Redesigning a nanobody against an FHA domain-containing protein

The target is an FHA domain-containing protein from unclassified Nitrospirota.

Target sequence: MKRTNKPEDETRIGGPAAPEQKIPSRLQASLVILEGKVPGMEYALTKTYTVIGRDKSADIMPTDSRISRRHAVIVYLDDSYILKDLDSTNGTVMNGAFIKQANLRHGDKFRIGETTFQFVVQENPRNTTYEIE

Starting nanobody, numbered sequentially rather than by an antibody scheme: QVQLQESGGGVVGPGGSLRLACAFSGRISSRAVMAWFRQTPGEERDFVAAINLRRGFESYGDFVEGRFTITRDNAKNTVNLQMNFLKPEDTADYYCAAIWPTPGGGEYTYWGQGTQVTVSS

This is the structural model for those sequences.
Amino acid sequence: MKRTNKPEDETRIGGPAAPEQKIPSRLQASLVILEGKVPGMEYALTKTYTVIGRDKSADIMPTDSRISRRHAVIVYLDDSYILKDLDSTNGTVMNGAFIKQANLRHGDKFRIGETTFQFVVQENPRNTTYEIE
Amino acid sequence: QVQLQESGGGVVGPGGSLRLACAFSGRISSRAVMAWFRQTPGEERDFVAAINLRRGFESYGDFVEGRFTITRDNAKNTVNLQMNFLKPEDTADYYCAAIWPTPGGGEYTYWGQGTQVTVSS
Repeated sequence: MKRTNKPEDETRIGGPAAPEQKIPSRLQASLVILEGKVPGMEYALTKTYTVIGRDKSADIMPTDSRISRRHAVIVYLDDSYILKDLDSTNGTVMNGAFIKQANLRHGDKFRIGETTFQFVVQENPRNTTYEIE
Repeated sequence: QVQLQESGGGVVGPGGSLRLACAFSGRISSRAVMAWFRQTPGEERDFVAAINLRRGFESYGDFVEGRFTITRDNAKNTVNLQMNFLKPEDTADYYCAAIWPTPGGGEYTYWGQGTQVTVSS
């Protein structure tokens, strides 16, 4: 059973009858921490809606006390990734300016709290990372 | 179970070099960051360097100023920290860590026991 209690107001893109958009398997998107408590940390973006915040209900919970409980969301829609601030206390900064909503392209950086993320996306990626078994 | 074993600490004069190694084993995520932190008495652990195992992305704390290099040796399952031009301020316990996301969006963090680096004047 799936329960999705996402904001339904103007923060959703698309019609009410549209099926949930899946991220195509050809796309591998992640957020990489460039500045913060754990630089280099990577969070895969596997959901259509990914909430970033301090609360346990968030999908990504960086170690950063200046991030709101539900700070921002990344939405996959129409082959695009969209970053939206969720009326956070300290705001979301991209290209030196506070934003409410912005499209994310490969290499784009944004800051929430004291954590700077870089959005990375690859089409048909090749993974050669070794894992210790 | 994750195991991390540091080695290579010791005493060196100012301007000297040391090479720390962290041997790692167990179930470590392919998305893990292998990192070095350091700690002086009475302070929190400071970030020194990290390497993302999946991407090879390296990052360094500001105080490193190009003096340290983190590298990965896949054949030996080790991560090394080459430390050059050491200063008395670099005196600390150095800890290896393996860090990756939990399914719930938090972090798994596993620490080694630490190795002491002393830069004597």

Every structure and binding outcome here is predicted by computation, not measured.

Problem: The starting nanobody is the first parent sequence. In its CDR3 loop, W100 grazes target M41, and P101 packs against target M41 and Y43. Would the W100L/P101A variant outcompete it for the target?

Solution: No, it is predicted to lose by a wide margin, and no reliable bound arrangement emerges. Both replacements shrink side chains, and losing proline also frees the backbone. The loop may lose its shape, but either change could be responsible.

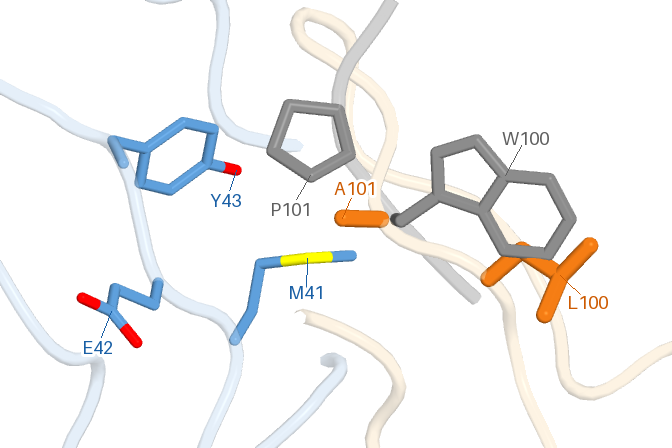
W100L/P101A near target M41, E42 and Y43, with old side chains gray, new ones orange and target residues blue. These views use one predicted model apiece and draw its polar contacts as dashes; the discussion ignores those that don't recur across predictions.

Problem: In the binder's CDR2, N52 hydrogen-bonds to target E42 and the backbone of G40, while S59 rests against target P39. Is N52I/S59R a stronger binder, a weaker binder, or no change?

Solution: A far weaker binder is predicted, with no trustworthy placement on the target. Isoleucine's side chain cannot make asparagine's hydrogen bonds, and arginine may be too long for the space beside P39.

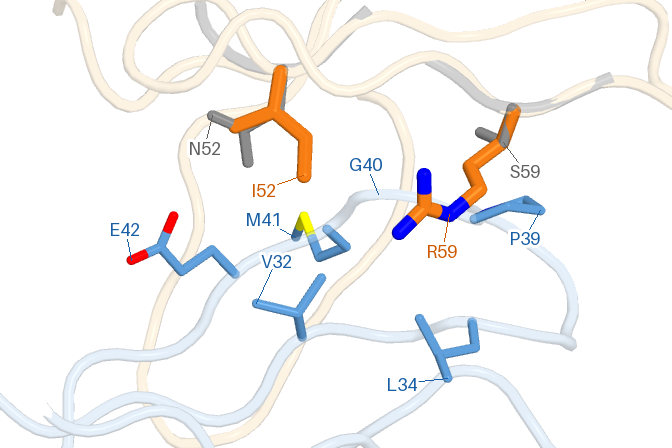
N52I/S59R, laid onto the earlier design's pose, near target P39, G40 and E42.

Problem: Binder V33, in CDR1, lies against target G40, while W100 and P101 sit by target M41. What does V33T/W100H/P101V do to affinity?

Solution: It lowers predicted affinity sharply, and the model cannot settle on a complex. Threonine keeps valine's shape but adds a hydroxyl, which may be unwelcome in a nonpolar contact. The two CDR3 replacements are equally possible causes.

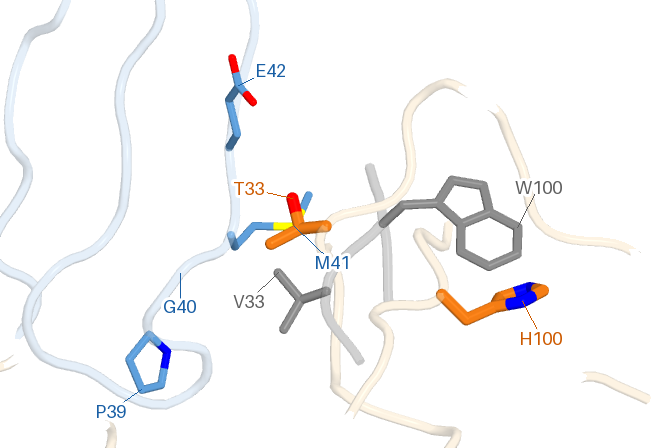
V33T and W100H, from V33T/W100H/P101V, near target P39, G40 and M41.

Problem: In CDR3, binder G104 skims target A58, D59 and M61, while E107 packs on target M41 and hydrogen-bonds to T63. Predict the outcome of G104Y/E107G on complex formation.

Solution: Complex formation is predicted to be strongly disfavoured, with the docking left uncertain. Tyrosine may crowd a spot where glycine fits, and glycine at 107 has no side chain to make glutamate's contacts.

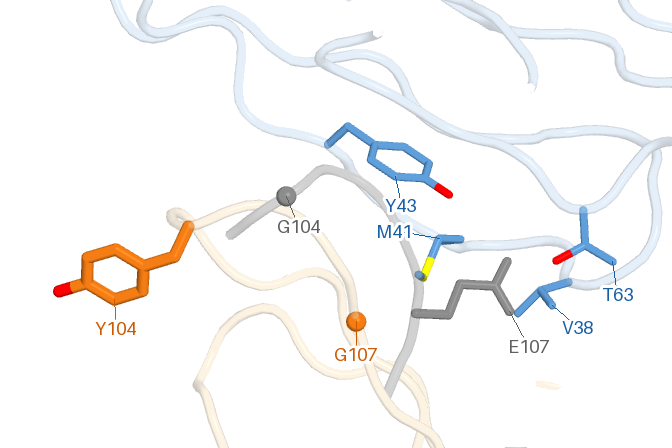
G104Y/E107G, laid onto the earlier design's pose, near target M41, Y43 and T63.

Problem: Binder S29, in CDR1, has no lasting target contact. R55, in CDR2, packs against target E42 and forms a salt bridge with it, as binder R31 and R54 also do. If I introduce S29P/R55L, does binding go down?

Solution: No, predicted binding rises greatly, and this variant becomes the parent sequence. L55 still packs on E42, without the salt bridge, and P29 stays clear of the target. Binder R54 now also hydrogen-bonds to target Q122. A third arginine around one glutamate may be redundant, and proline may stiffen CDR1, but the two contributions cannot be separated.

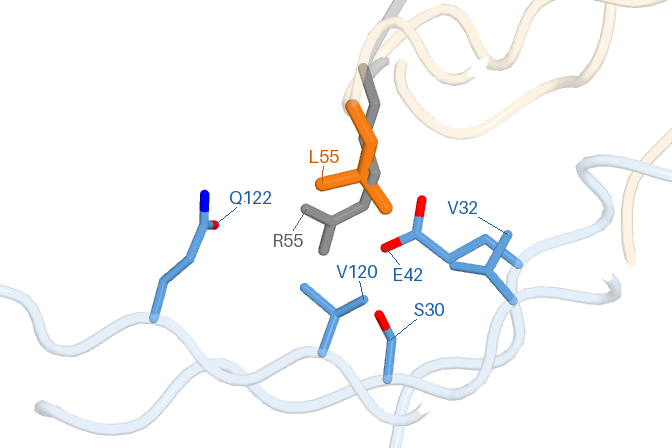
R55L, from S29P/R55L, among target V32, E42, V120 and Q122.

Problem: Binder R54 pairs with target E42 and hydrogen-bonds to Q122, and P101 packs on target M41 and Y43. What is the effect of R54N/P101A?

Solution: Neutral, by prediction, so the parent sequence stays. N54 packs on E42 and hydrogen-bonds to it, A101 keeps only Y43, and binder S59 loses target P39. A neutral hydrogen-bond donor apparently can stand in for arginine here. Tolerance of A101 also casts suspicion on W100L in the first variant, although the parent sequence was different then.

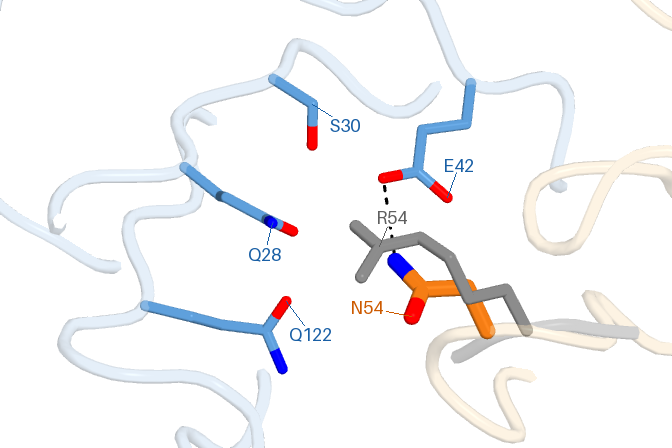
R54N, from R54N/P101A, near target Q28, S30, E42 and Q122.

Problem: Binder P101 lies against target M41 and Y43, and G105 makes a backbone-to-backbone hydrogen bond with target M61. Would P101F/G105W outcompete the parent sequence?

Solution: No, it is expected to lose badly. F101 reaches target Y43, I60 and M61, and binder S59 gains a hydrogen bond to the backbone of target P39, but W105 makes no stable contact. The bulky rings probably push CDR3 out of position for its backbone bond, a loss the new contacts do not seem to repay.

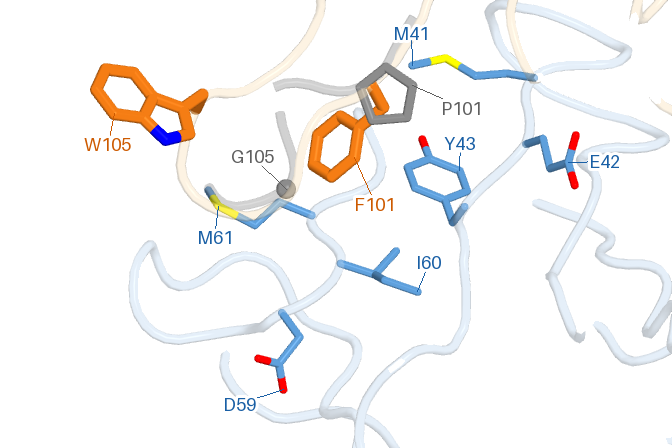
P101F/G105W near target M41, Y43, I60 and M61.

Problem: Binder S59 rests on target P39, G105 bonds to the backbone of target M61, and E107 now only brushes target V38, M41 and T63. Is S59P/G105D/E107D stronger, weaker, or unchanged?

Solution: It is predicted to be weaker. P59 packs on target P39 and G40, D107 packs on M41 and hydrogen-bonds to Y43, and binder V33 also reaches M41. However, D105 merely grazes M61, and binder R54 loses target Q122. Those lost hydrogen bonds may outweigh the gains. Glycine can adopt backbone angles that other residues resist, which could matter at 105.

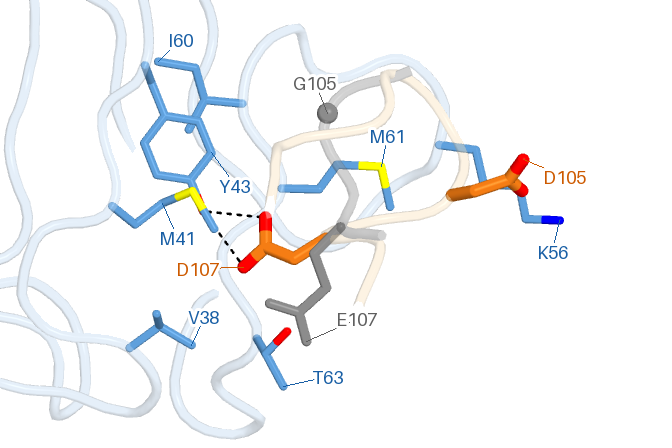
G105D and E107D, from S59P/G105D/E107D, near target M41, Y43, M61 and T63.

Problem: Binder V33 packs on target G40, L55 packs on E42, and G105 hydrogen-bonds to M61. What does V33L/L55I/G105S do to affinity?

Solution: It lowers predicted affinity. L33 keeps G40, I55 shifts to target V32, and framework residue F47 of the binder loses target P39. S105 is only in glancing contact with M61, suggesting that even a small side chain disturbs the backbone bond, though the other replacements may contribute.

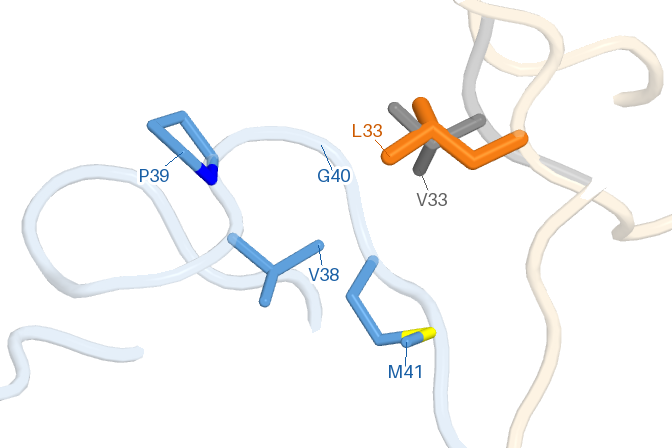
V33L, from V33L/L55I/G105S, near target P39, G40 and M41.

Problem: Binder R54 engages target E42 and Q122, and G105 holds the backbone of target M61. Predict the outcome of R54L/G105R on complex formation.

Solution: It is predicted to be heavily disfavoured, and no credible complex is found. Unlike asparagine, leucine offers E42 no hydrogen bond, while arginine adds bulk at 105. Two polar anchors are probably disturbed at once.

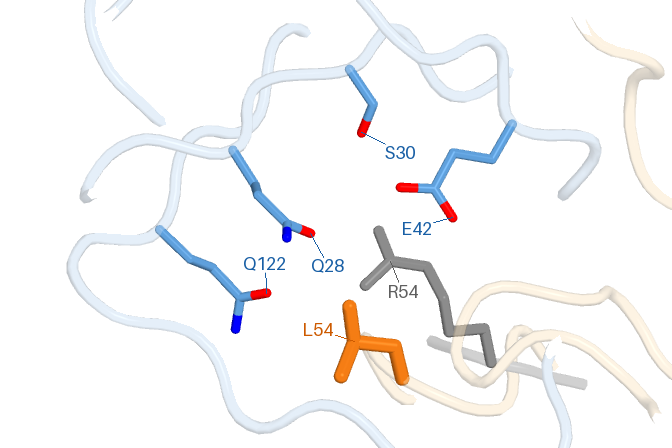
R54L, from R54L/G105R, near target Q28, S30, E42 and Q122.

Problem: Binder R54 contacts target E42 and Q122, P101 contacts M41 and Y43, and G104 lightly touches A58, D59 and M61. If I introduce R54N/P101A/G104S, does binding go down?

Solution: No, predicted binding holds steady, and the parent sequence is kept. N54 and A101 behave as before, and S104 skims the same residues as glycine. Binder L55 gains packing on target V120, and E107 a salt bridge with target K37, without a clear benefit. Since R54N/P101A alone also ties, serine appears tolerated at 104.

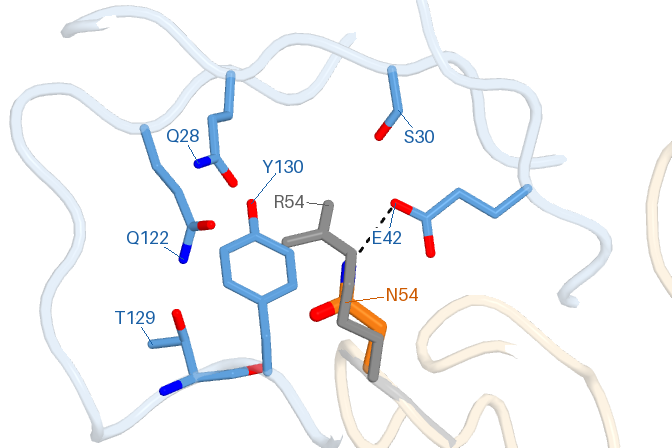
R54N, from R54N/P101A/G104S, near target Q28, S30, E42 and Q122.

Problem: Binder R54 and L55 both meet target E42, and P101 sits on target M41 and Y43. What is the effect of R54H/L55Y/P101V?

Solution: Negative, and strongly so in the prediction, which yields no dependable binding mode. Histidine and tyrosine bring two rigid rings to the area around E42, and branched valine may fit CDR3 less well than proline or alanine.

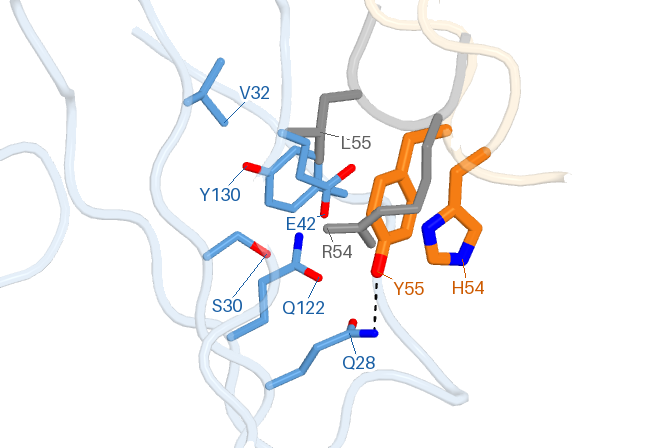
R54H and L55Y, from R54H/L55Y/P101V, near target V32, E42 and Q122.

Problem: Start again from binder R54 and L55 at target E42, and P101 at target M41 and Y43. Would R54N/L55R/P101V outcompete the parent sequence?

Solution: No, it is predicted to fall far behind, with its position on the target unresolved. N54 is tolerated in other variants, so the likelier causes are the return to arginine at 55 and the valine at 101. All variants carrying V101 fare poorly, though none tests it alone.

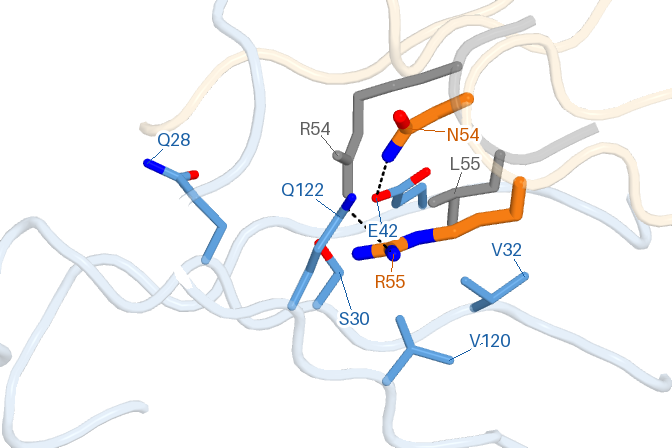
R54N and L55R, from R54N/L55R/P101V, near target V32, E42 and Q122.

Problem: Binder N52 hydrogen-bonds to target G40 and E42, and G105 to target M61. Is N52F/G105Y stronger, weaker, or unchanged?

Solution: It is modelled as much weaker, and no convincing complex forms. Both sites normally hold a small residue close to the target's backbone, where an aromatic ring probably lacks room.

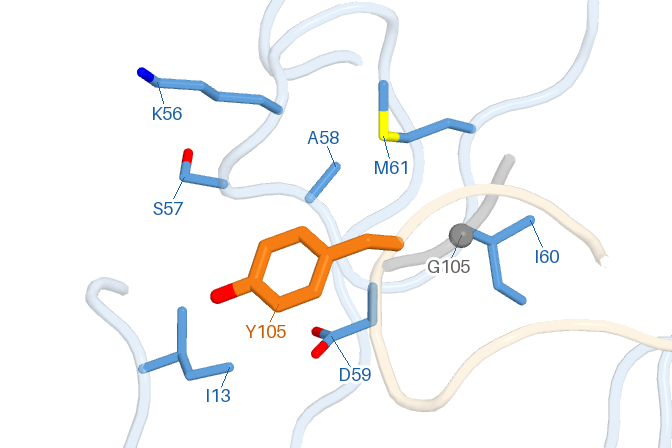
G105Y, from N52F/G105Y, near target A58, D59, I60 and M61.

Problem: Binder V33 packs on target G40, N52 bonds to G40 and E42, and R54 to E42 and Q122. What does V33L/N52A/R54N do to affinity?

Solution: It lowers predicted affinity steeply, leaving the bound geometry in doubt. L33 and N54 each appear in variants that still dock, which points toward N52A without proving it. Alanine is too small to crowd the site, so the missing amide hydrogen bonds are the likelier problem.

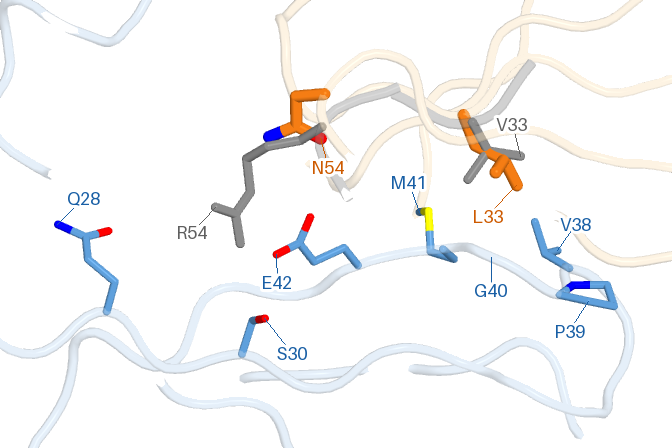
V33L and R54N, from V33L/N52A/R54N, near target G40, M41 and E42.

Problem: Binder L55 packs on target E42, G104 skims A58, D59 and M61, and G105 bonds to M61. Predict the outcome of L55S/G104Q/G105S on complex formation.

Solution: It is predicted to be greatly disfavoured. S55 hardly reaches E42, Q104 has no persistent contact, and S105 only brushes target M41. Binder Y108 picks up target V38, but R54 loses target Q122. CDR2 seems to lose packing while the tip of CDR3 leaves M61.

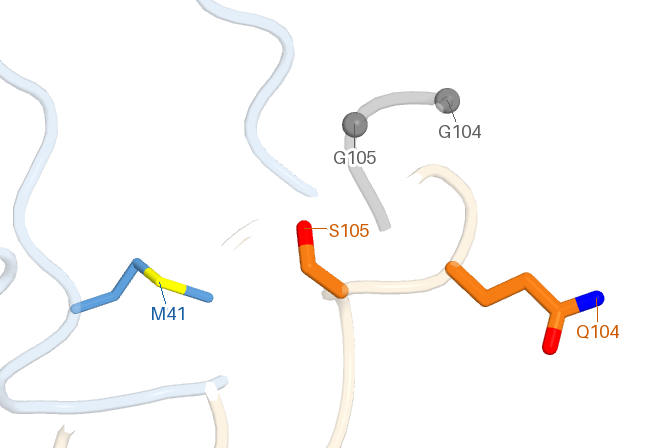
G104Q and G105S, from L55S/G104Q/G105S, near target M41, with the old binder laid onto the new pose.

Problem: Binder V33 and N52 both meet target G40, and N52 also bonds to E42. If I introduce V33I/N52L, does binding go down?

Solution: Yes, predicted binding drops a long way, and the model finds no secure fit. Leucine is close to asparagine in size but lacks its polar group, again suggesting that position 52 needs hydrogen bonds. The extra bulk of I33 may add to the loss.

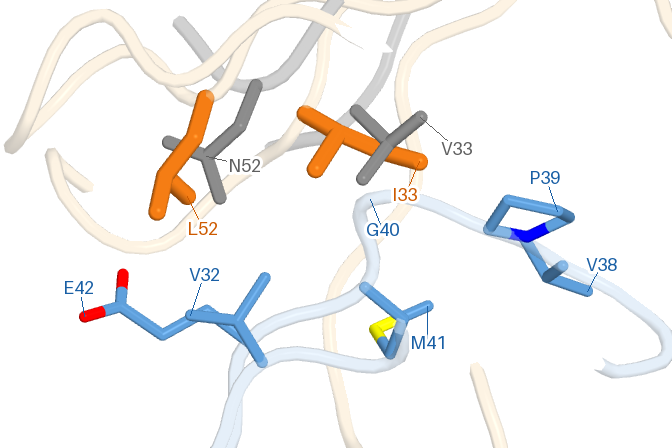
V33I/N52L near target P39, G40, M41 and E42.

Problem: Binder M34, in CDR1, makes no regular target contact. F57, in CDR2, now just grazes target V32, and P101 packs on target M41 and Y43. What is the effect of M34I/F57L/P101A?

Solution: Positive, with a clear predicted gain, so this variant becomes the parent sequence. L57 packs on V32, A101 keeps Y43, and I34 stays away from the target. Flexible leucine may settle against V32 better than a flat ring, and I34 could act through the nanobody's own core. No single replacement can be credited.

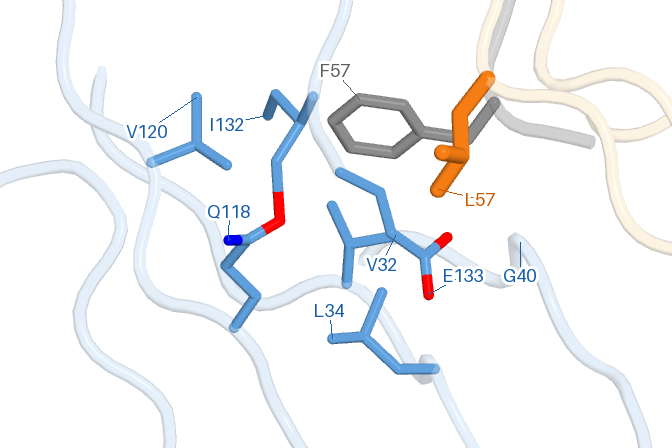
F57L, from M34I/F57L/P101A, near target V32, L34, V120 and I132.

The best design overall carries S29P/M34I/R55L/F57L/P101A. It has a confidently modelled interface and is predicted to bind far better than the starting nanobody.

Final sequence: QVQLQESGGGVVGPGGSLRLACAFSGRIPSRAVIAWFRQTPGEERDFVAAINLRLGLESYGDFVEGRFTITRDNAKNTVNLQMNFLKPEDTADYYCAAIWATPGGGEYTYWGQGTQVTVSS

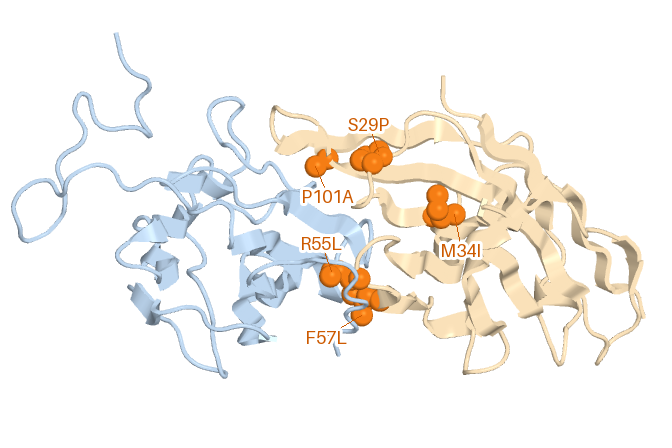
The whole final complex, with the target pale blue, the binder pale orange and side chains that differ from the start as orange spheres.

The predictions favour a binder that surrounds target E42 with polar partners: R31 and R54 for salt bridges, and N52 for hydrogen bonds to both E42 and the G40 backbone. In the final design R54 also bonds to target Q28, S30 and Q122, although asparagine is tolerated there alongside A101. Beside this cluster, they favour leucines at binder 55 and 57, packing on target E42, I132 and V32.

Along target V38 to Y43, the favoured binder lays down V33, F47, S59, I99 and E107, with alanine or proline at 101. Glycine at binder 105 preserves the backbone bond to target M61, and position 104 seems best kept small.

The changes to avoid are those that strip the amide from binder 52, put any side chain on 105, or bring bulky or branched residues to 101. Variants replacing binder W100 also fare poorly. Because every replacement is tested in company, these preferences remain inferences, firmest at positions 52 and 105, where many different replacements all accompany a predicted loss.